# Minibinder design against a bacterial GNAT-family acetyltransferase

Target, a GNAT-family acetyltransferase from Bacteria: MIPIELLPVCADDLDEMAGIFNYYVEHTLATYTETPVSVERFVSLMCFSPGYPAFVARDSDGALAGFGLLRPYSPIPAFDRTAELTCFLSKGNTGRGIGSAILQALESEAVELGIETIVATVSSLNEESLRFHLARGFVEQGRLVGIGSRNGRCFDVIYLQKTF

Starting binder, 76 residues: NEEEYEEDDEFWLKVFERFLEKAKDVDKFDDDEKEELKADFFPVLYRYLLFLNRLGRDKMDEAIQELVEEIEKALD

Predicted starting complex, target first:
């Protein structure tokens, strides 16, 4: 396991976090967004929600290796026990246990908040993310076929769920 | 826990400071750019207000309220 430090997200992390997200926007089909976004758009898209856990992972040099967050599944109180997950790793840091460490920290905080279910959505074009989630106890619960399009390619939105 | 509230308020204060800094240039925006900034700002504000409600707080932090008022004025 790579030596890394997990820290709660603070506002000073936002530029680097947006940088990781924008890398995937520019160089992969992993994101729904087709063009790089401003930090303001990034914050809006991530739906940072105070009181919900968000972590950065930094290596021994202090470089941002990844981040992950939970947000409410819905503002409607009936869904208060359900959170949605987003996680991104910087280039070259996949497959090194960093994503598992972030997820474990998020799950620990989720239990303390009374969250019982975590949901993630993944583009069918993002096979690495699908494998990541399935390997970590998420189960595919549904697939909305062909509802998205990115750069002229249709994709499905895959719904993944992990229950505690 | 007041320490946890203060850390969350600091995060949100800095987020709204970024929005205000961008909003200061709104006189250079076309209509689409202005609408994009609104489309980013109002959901962020909504999530902050939901957070306050969950804490039982009726009012924004004073510094954040001033920033939000300036941003809203610039976006009108």
């Amino acid at each position: 396991m790579i030596p890394i430090e997990l820290l709660p997200v603070c506002a000073d992390d936002l530029d680097e976090m947006a940088g990781i997200f924008n890398y995937y926007v520019e160089h992969t089909l992993a994101t729904y967004t087709e063009t790089p976004v401003s930090v303001e758009r990034f914050v809006s898209l991530m739906c940072f929600s105070p009181g919900y856990p968000a972590f950065v992972a930094r290596d021994s040099d202090g470089a941002l290796a990844g981040f992950g967050l939970l947000r409410p599944y819905s503002p409607i109180p009936a869904f208060d026990r359900t959170a949605e997950l987003t996680c991104f790793l910087s280039k070259g840091n996949t497959g090194r246990g960093i994503g598992s460490a972030i997820l474990q920290a998020l799950e620990s905080e989720a239990v303390e908040l009374g969250i019982e279910t975590i949901v993630a959505t993944v583009s069918s074009l993002n096979e690495e993310s699908l494998r990541f989630h399935l390997a970590r106890g998420f189960v595919e619960q549904g697939r909305l076929v062909g509802i998205g399009s990115r750069n002229g390619r249709c994709f499905d939105v895959i719904y993944l769920q992990k229950t505690f | 826990n007041e320490e946890e509230y203060e850390e969350d308020d600091e995060f949100w204060l800095k987020v709204f400071e970024r929005f205000l800094e961008k909003a200061k240039d709104v006189d250079k925006f076309d209509d689409d750019e202005k609408e994009e900034l609104k489309a980013d700002f109002f959901p962020v504000l909504y999530r902050y207000l939901l957070f306050l409600n969950r804490l039982g707080r009726d009012k924004m932090d004073e510094a954040i309220q001033e920033l939000v008022e300036e941003i809203e004025k610039a976006l009108d």

All structures and binding outcomes described here are computed predictions, not laboratory measurements.

1. p.Glu36Gln vs. the best design so far: predicted equivalent. Residue 36 is on the binder's second helix, at the margin of the interface, where Glu36 only just reaches the target's Arg41. Gln36 has the same slight contact. Elsewhere, the binder's Asp40 no longer packs against the target's Ser44. The lost negative charge probably matters little because the residue was hardly engaged to begin with. The starting design stays the best so far.

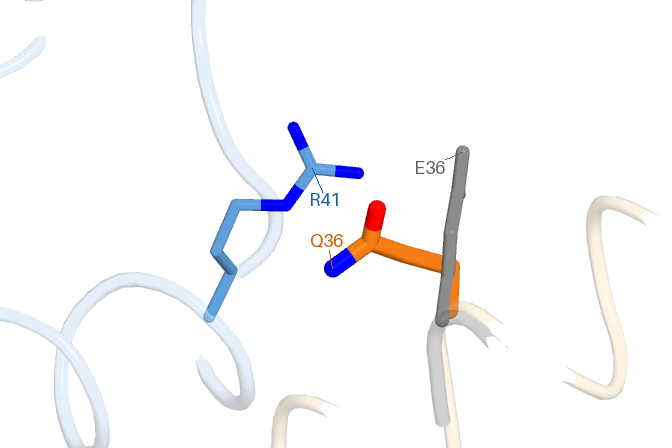
Close-up of p.Glu36Gln near the target's Arg41, with the old side chain in gray, the new one in orange and the target's residue in blue. These views use one predicted model apiece and draw its polar contacts as dashes; some don't hold up in repeat predictions, and the text doesn't count them.

2. As a variant of the best design so far, p.Phe11Leu/p.Lys22Arg/p.Phe51Met is predicted to be a far weaker binder of the target. Phe11, on helix 1, sits against the target's Cys10, Ala11, Leu14 and Phe48. Lys22, further along that helix, forms a salt bridge with Glu40 and a hydrogen bond with Ser38, while Phe51 on helix 2 covers Pro50. The model can't place the triple mutant reliably, so its new contacts can't be read. Losing two aromatic rings may hurt, but the round doesn't separate the three mutations. The starting design is kept.

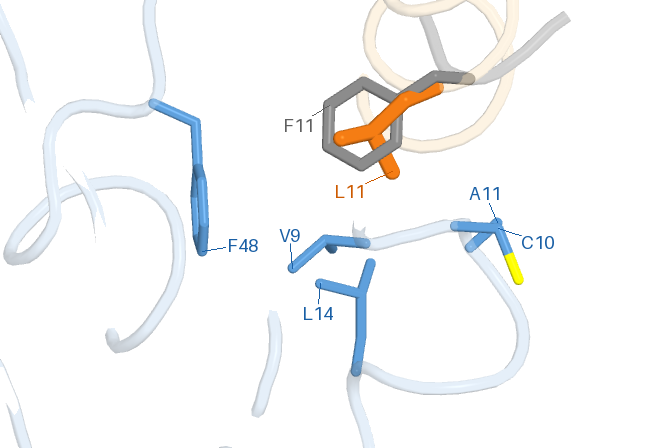
Close-up of p.Phe11Leu with the target's Val9, Cys10, Ala11, Leu14 and Phe48.

3. p.Asp40Gln is predicted to weaken binding severely. In the best design so far, Asp40 on helix 2 pairs its negative charge with the target's Arg41 and also packs against Glu40 and Ser44. With Gln40 the complex has no reliable predicted placement. Gln is polar but uncharged, so the likely problem is the missing salt bridge to Arg41. The mutation is not carried forward.

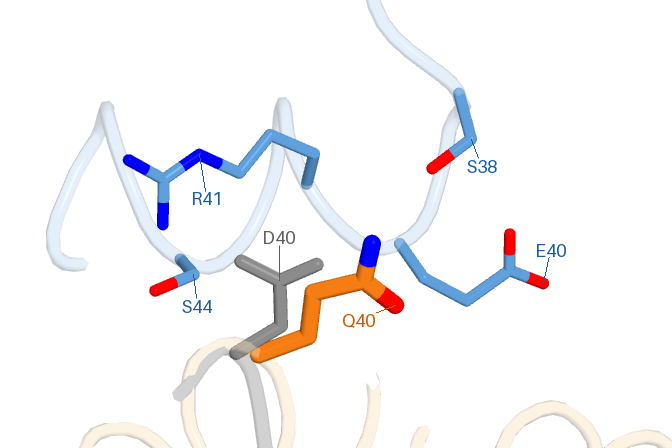
Close-up of p.Asp40Gln with the target's Ser38, Glu40, Arg41 and Ser44.

4. Now, when it comes to p.Arg18Gln/p.Val44Ala/p.Arg54Gln, predicted binding to the target gets much worse. Arg18 on helix 1 forms salt bridges with the target's Asp15 and Glu40 and lies against Val39. On helix 2, Val44 packs against Val43 and Ser44, and Arg54 lightly touches Tyr52 and Pro72. The mutant's pose is too uncertain to show what replaces these contacts. Gln18 can't supply the positive charge that faces two acids, which may be part of the loss, though the other two mutations could contribute. The starting design remains the reference.

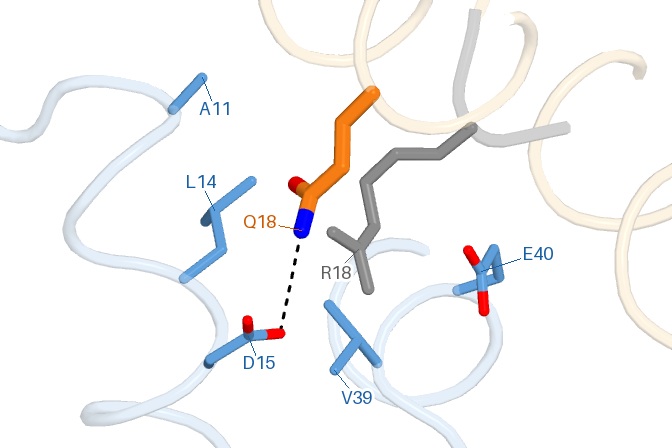
Close-up of p.Arg18Gln with the target's Ala11, Leu14, Asp15, Val39 and Glu40.

5. What p.Trp12Phe does, basically, is boost predicted binding. Trp12 on helix 1 packs against the target's Phe48 and Pro50; Phe12 keeps only the proline. Elsewhere, the binder's Leu50 gains a contact with Pro75, while Asp40 loses its packing on Ser44. The smaller ring may simply suit this spot better, but the contact changes alone don't account for the gain. p.Trp12Phe is carried forward.

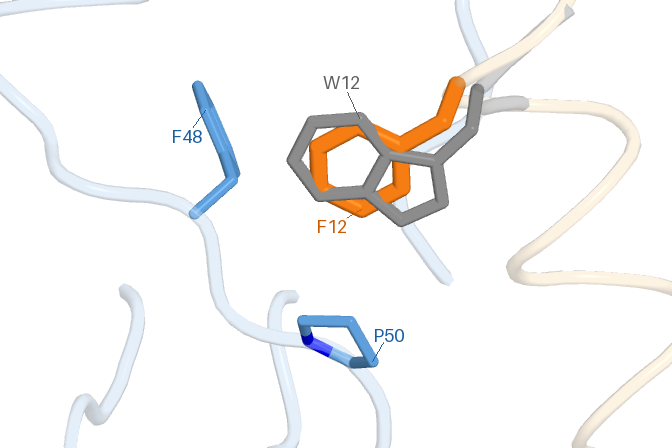
Close-up of p.Trp12Phe with the target's Phe48 and Pro50.

6. p.Phe51Gly vs. the best design so far: predicted stronger. Phe51 on helix 2 now packs against the target's Ser49, Pro50 and Pro72. Gly51 has no side chain and keeps only a faint contact with Pro50, while the binder's Tyr48, one helical turn earlier, moves onto that proline. This may offset part of the lost packing. Still, glycine usually makes a helix less stable, and the contacts don't fully explain the improvement. p.Phe51Gly joins the best design so far.

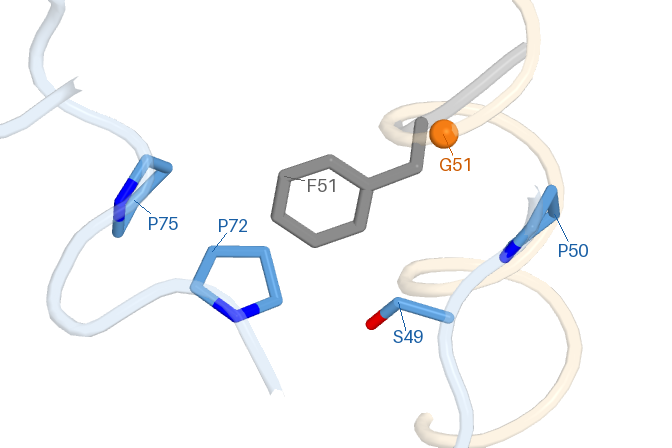
Close-up of p.Phe51Gly with the target's Ser49, Pro50, Pro72 and Pro75.

7. As a variant of the best design so far, p.Glu7Arg/p.Glu36Gln is predicted to be a stronger binder of the target. Glu7, near the start of helix 1, has no lasting contact; Arg7 packs against the target's Pro8. Gln36 touches Arg41 as lightly as Glu36 did, and the binder's Asp40 gains a hydrogen bond from its backbone to Ser44. Since p.Glu36Gln alone was neutral in the starting design, the longer Arg7 side chain is the likelier contributor, though the pair was not split here. Both mutations are carried forward.

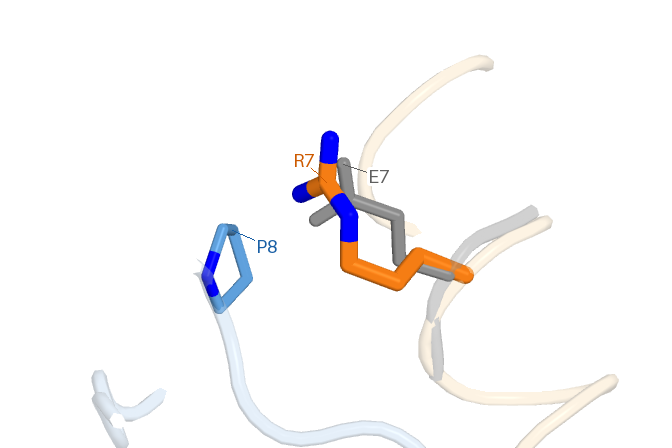
Close-up of p.Glu7Arg with the target's Pro8.

8. p.Gly51Val is predicted to weaken binding drastically. Gly51 on helix 2 barely meets the target's Pro50, so there is little contact to lose. With Val51, however, the complex can't be placed with confidence. Size alone is a poor explanation, since the larger Phe51 was accommodated in earlier designs, and the contacts don't reveal another. Gly51 stays.

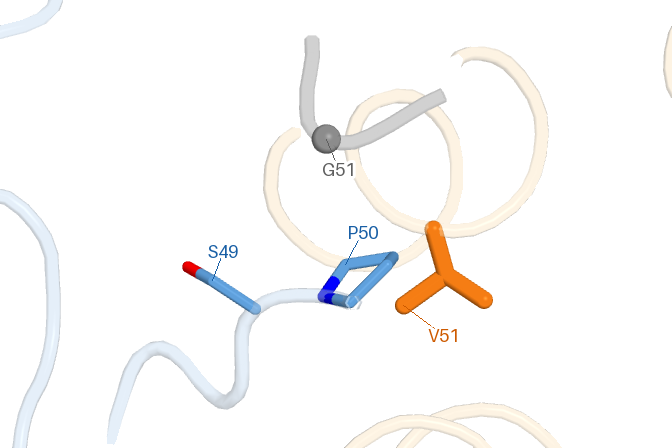
Close-up of p.Gly51Val with the target's Ser49 and Pro50, the variant laid onto the earlier design's pose.

9. Now, when it comes to p.Asp8His/p.Arg54Phe, predicted binding to the target gets far worse. Asp8 on helix 1 packs against the target's Pro50 and its side chain hydrogen-bonds to the backbone of Gly51; His8 keeps the packing but not the hydrogen bond. On helix 2, Arg54 leaves Pro72, and Phe54 turns to Gly51, Tyr52 and Leu113 instead. The binder's Tyr48 also loses Pro50, and Leu55 loses Gly51. The new aromatic contacts apparently don't compensate for this rearrangement, but the blame can't be divided between the two mutations. Neither is kept.

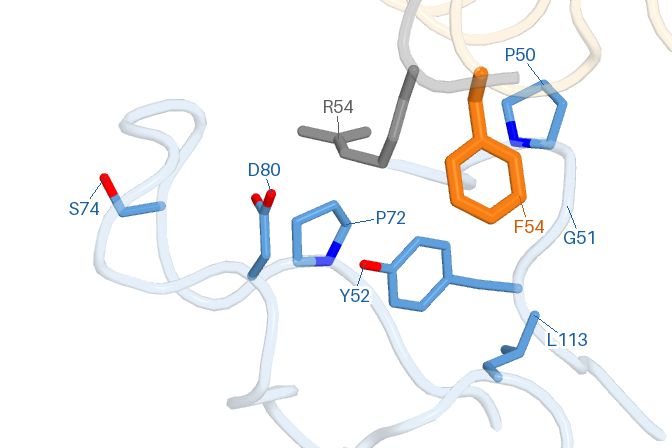
Close-up of p.Arg54Phe with the target's Pro50, Gly51, Tyr52, Pro72, Ser74, Asp80 and Leu113.

10. What p.Phe19Glu does, basically, is reduce predicted binding by a wide margin. Phe19 is on helix 1, where its ring lies against the target's Glu40. The Glu19 variant has no dependable pose, so its contacts are unknown. A negative charge placed near another negative charge would be expected to repel it, which is a plausible reason for the loss. Phe19 is retained.

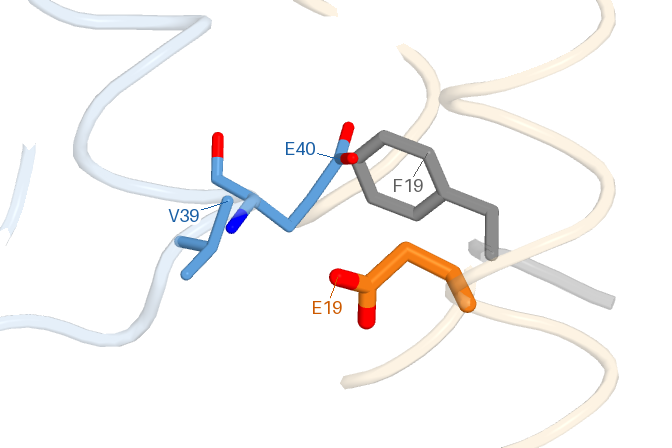
Close-up of p.Phe19Glu with the target's Val39 and Glu40.

11. p.Phe11Trp vs. the best design so far: predicted much weaker. Phe11 on helix 1 packs against the target's Cys10, Ala11, Leu14 and Phe48. Trp11 keeps all four and adds Val9, while the binder's Leu50 gains Pro75. The list of contacts therefore grows as the prediction falls, and it doesn't explain the result. One possibility is that the larger ring system fits this site less comfortably. Phe11 stays in the best design so far.

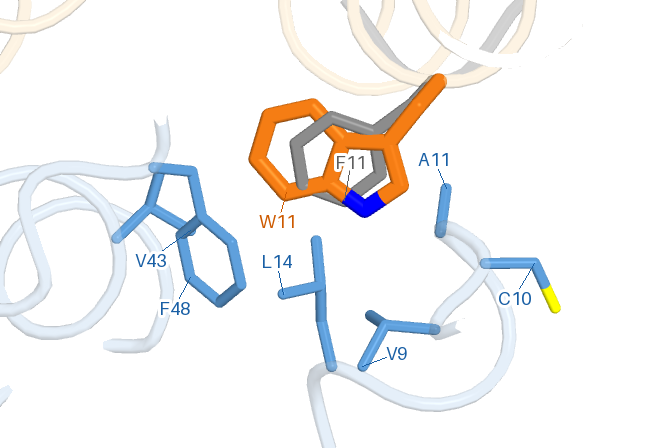
Close-up of p.Phe11Trp with the target's Val9, Cys10, Ala11, Leu14, Val43 and Phe48.

12. As a variant of the best design so far, p.Lys22Tyr/p.Arg54Val is predicted to be a far weaker binder of the target. Lys22 on helix 1 forms a salt bridge with the target's Glu40 and packs against it; Arg54 on helix 2 packs against Pro72. The double mutant can't be positioned confidently. Tyr22 lacks the positive charge that answered Glu40, a likely source of trouble, but this round alone doesn't isolate it from the change at 54. Both original residues stay.

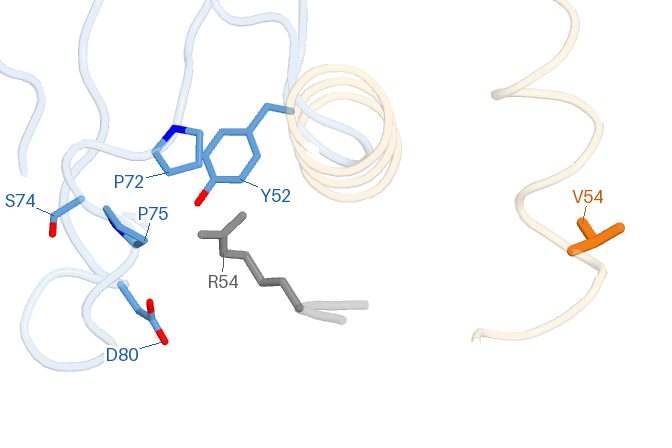
Close-up of p.Arg54Val with the target's Tyr52, Pro72, Ser74, Pro75 and Asp80, the variant laid onto the earlier design's pose.

13. p.Arg54Val, now on its own, is predicted to weaken binding. Arg54 packs against the target's Pro72, whereas Val54 makes no lasting contact. The binder's Leu50 picks up Pro75, which doesn't rescue the prediction. Val is shorter than Arg and probably can't reach the same surface. The loss is smaller than in the previous round, which suggests that p.Lys22Tyr added harm there. Arg54 is kept.

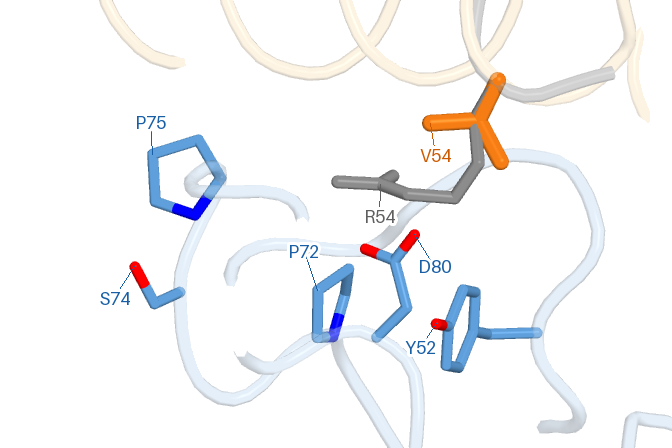
Close-up of p.Arg54Val alone with the target's Tyr52, Pro72, Ser74, Pro75 and Asp80.

14. Now, when it comes to p.Val15Ala/p.Arg18Gln/p.Phe19Tyr, predicted binding to the target gets far worse. All three positions are on helix 1. Val15 lightly touches the target's Leu14 and Val43, Arg18 bridges Asp15 and Glu40 while packing against Val39, and Phe19 lies against Glu40. No trustworthy pose emerges for the mutant. Losing the charge of Arg18 is again a reasonable suspect, though p.Arg18Gln has only been tried in company. The best design so far is unchanged.

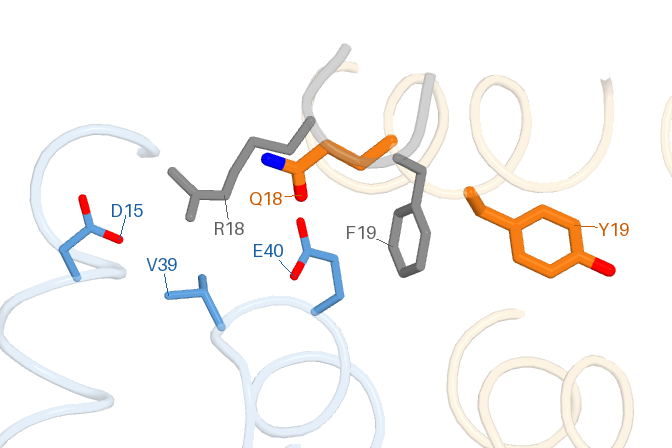
Close-up of p.Arg18Gln and p.Phe19Tyr with the target's Asp15, Val39 and Glu40.

15. What p.Phe12Ser does, basically, is reduce predicted binding sharply. Phe12 on helix 1 packs against the target's Phe48 and Pro50. Ser12 loses Phe48 and only grazes Pro50, even as the binder's Leu50 gains Pro75. A small polar side chain offers little to this greasy patch, which probably explains much of the drop. Phe12 remains.

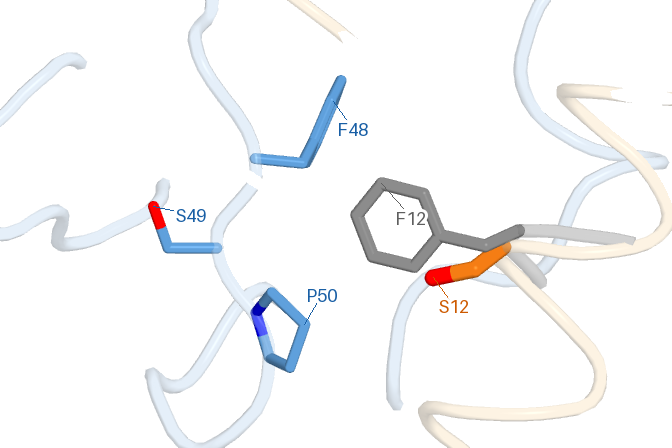
Close-up of p.Phe12Ser with the target's Phe48, Ser49 and Pro50.

16. p.Glu10Lys/p.Asp31Lys/p.Leu55Met vs. the best design so far: predicted equivalent. Residues 10 (helix 1) and 31 (helix 2) have no steady target contact before or after their change of charge. Leu55 on helix 2 packs against the target's Pro50 and Gly51, and Met55 keeps only Pro50. Both side chains at 55 are hydrophobic, which may be why the swap is tolerated. None of the three mutations is carried forward.

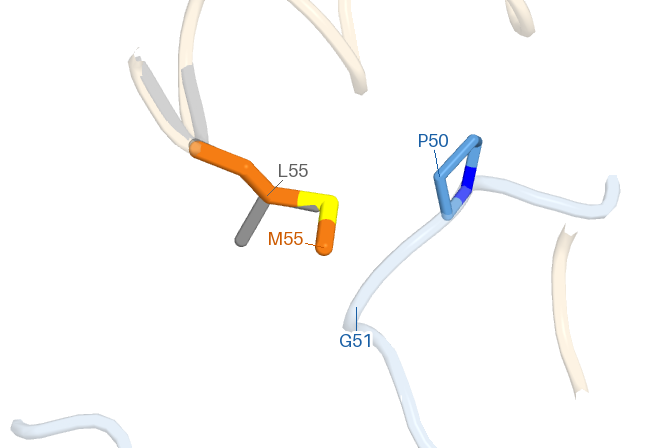
Close-up of p.Leu55Met with the target's Pro50 and Gly51.

17. As a variant of the best design so far, p.Glu4Lys/p.Pro43Asn/p.Arg47His is predicted to be a stronger binder of the target. On helix 1, Glu4 sits near the like-charged Glu109, and Lys4 turns that into a salt bridge. On helix 2, Pro43 barely meets Ser44, whereas Asn43 hydrogen-bonds to both its side chain and its backbone. His47 still packs against Cys47, as Arg47 did. Around them, Gln36 now packs against Arg41, and Asp40 trades its backbone hydrogen bond to Ser44 for a side-chain one, gaining packing there but losing it on Glu40. The better charge match at 4 and the new polar contacts at 43 are plausible contributors, but the three are not separated. All are carried forward.

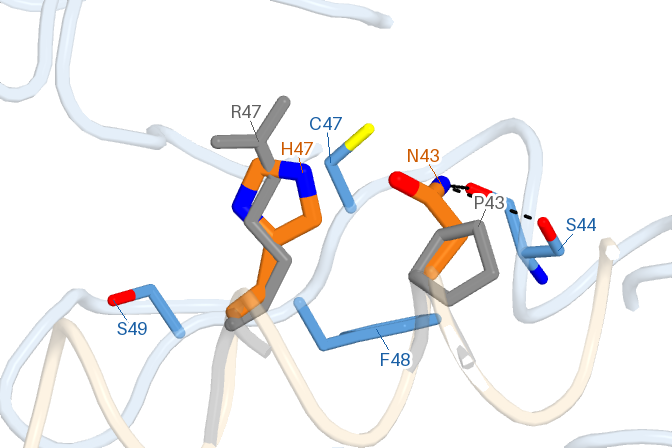
Close-up of p.Arg47His and p.Pro43Asn with the target's Ser44, Cys47, Phe48 and Ser49.

The design from round 17 is the overall best, predicted to bind far better than the starting one: NEEKYERDDEFFLKVFERFLEKAKDVDKFDDDEKEQLKADFFNVLYHYLLGLNRLGRDKMDEAIQELVEEIEKALD

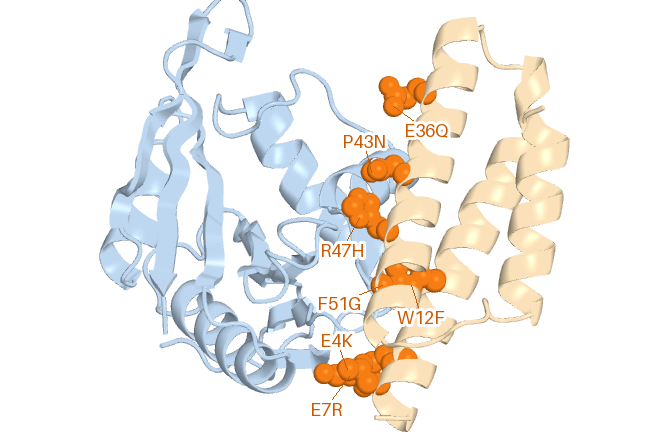
The whole final complex, with the target in pale blue, the binder in pale orange and the side chains that differ from the start as orange spheres.

What does this target want from a binder? The predictions favor a hydrophobic helix 1 face, with Phe at 11 and 12 against Cys10, Ala11, Leu14, Phe48 and Pro50. Trp is disfavored at both positions, and Ser at 12. Phe19 also looks worth keeping, and an acid there should be avoided beside Glu40.

Charge needs to be matched. Asp40 answers Arg41, and even neutral Gln fails there. Positive side chains at 18 and 22 suit Asp15 and Glu40, although their replacements were only tested in combinations. Lys4 opposite Glu109 looks favorable with the same caution.

On helix 2, Arg54 is preferred to Val; in the final model it packs against Pro72, hydrogen-bonds to the backbone of Ser74 and forms a salt bridge with Asp80. Gly51 is favored over Phe and Val, for reasons the contacts leave open. Asn43 may help by meeting Ser44, and a hydrophobic residue at 55, Leu or Met, seems sufficient. Above all, a longer contact list is no guarantee of a better prediction, as Trp11 shows.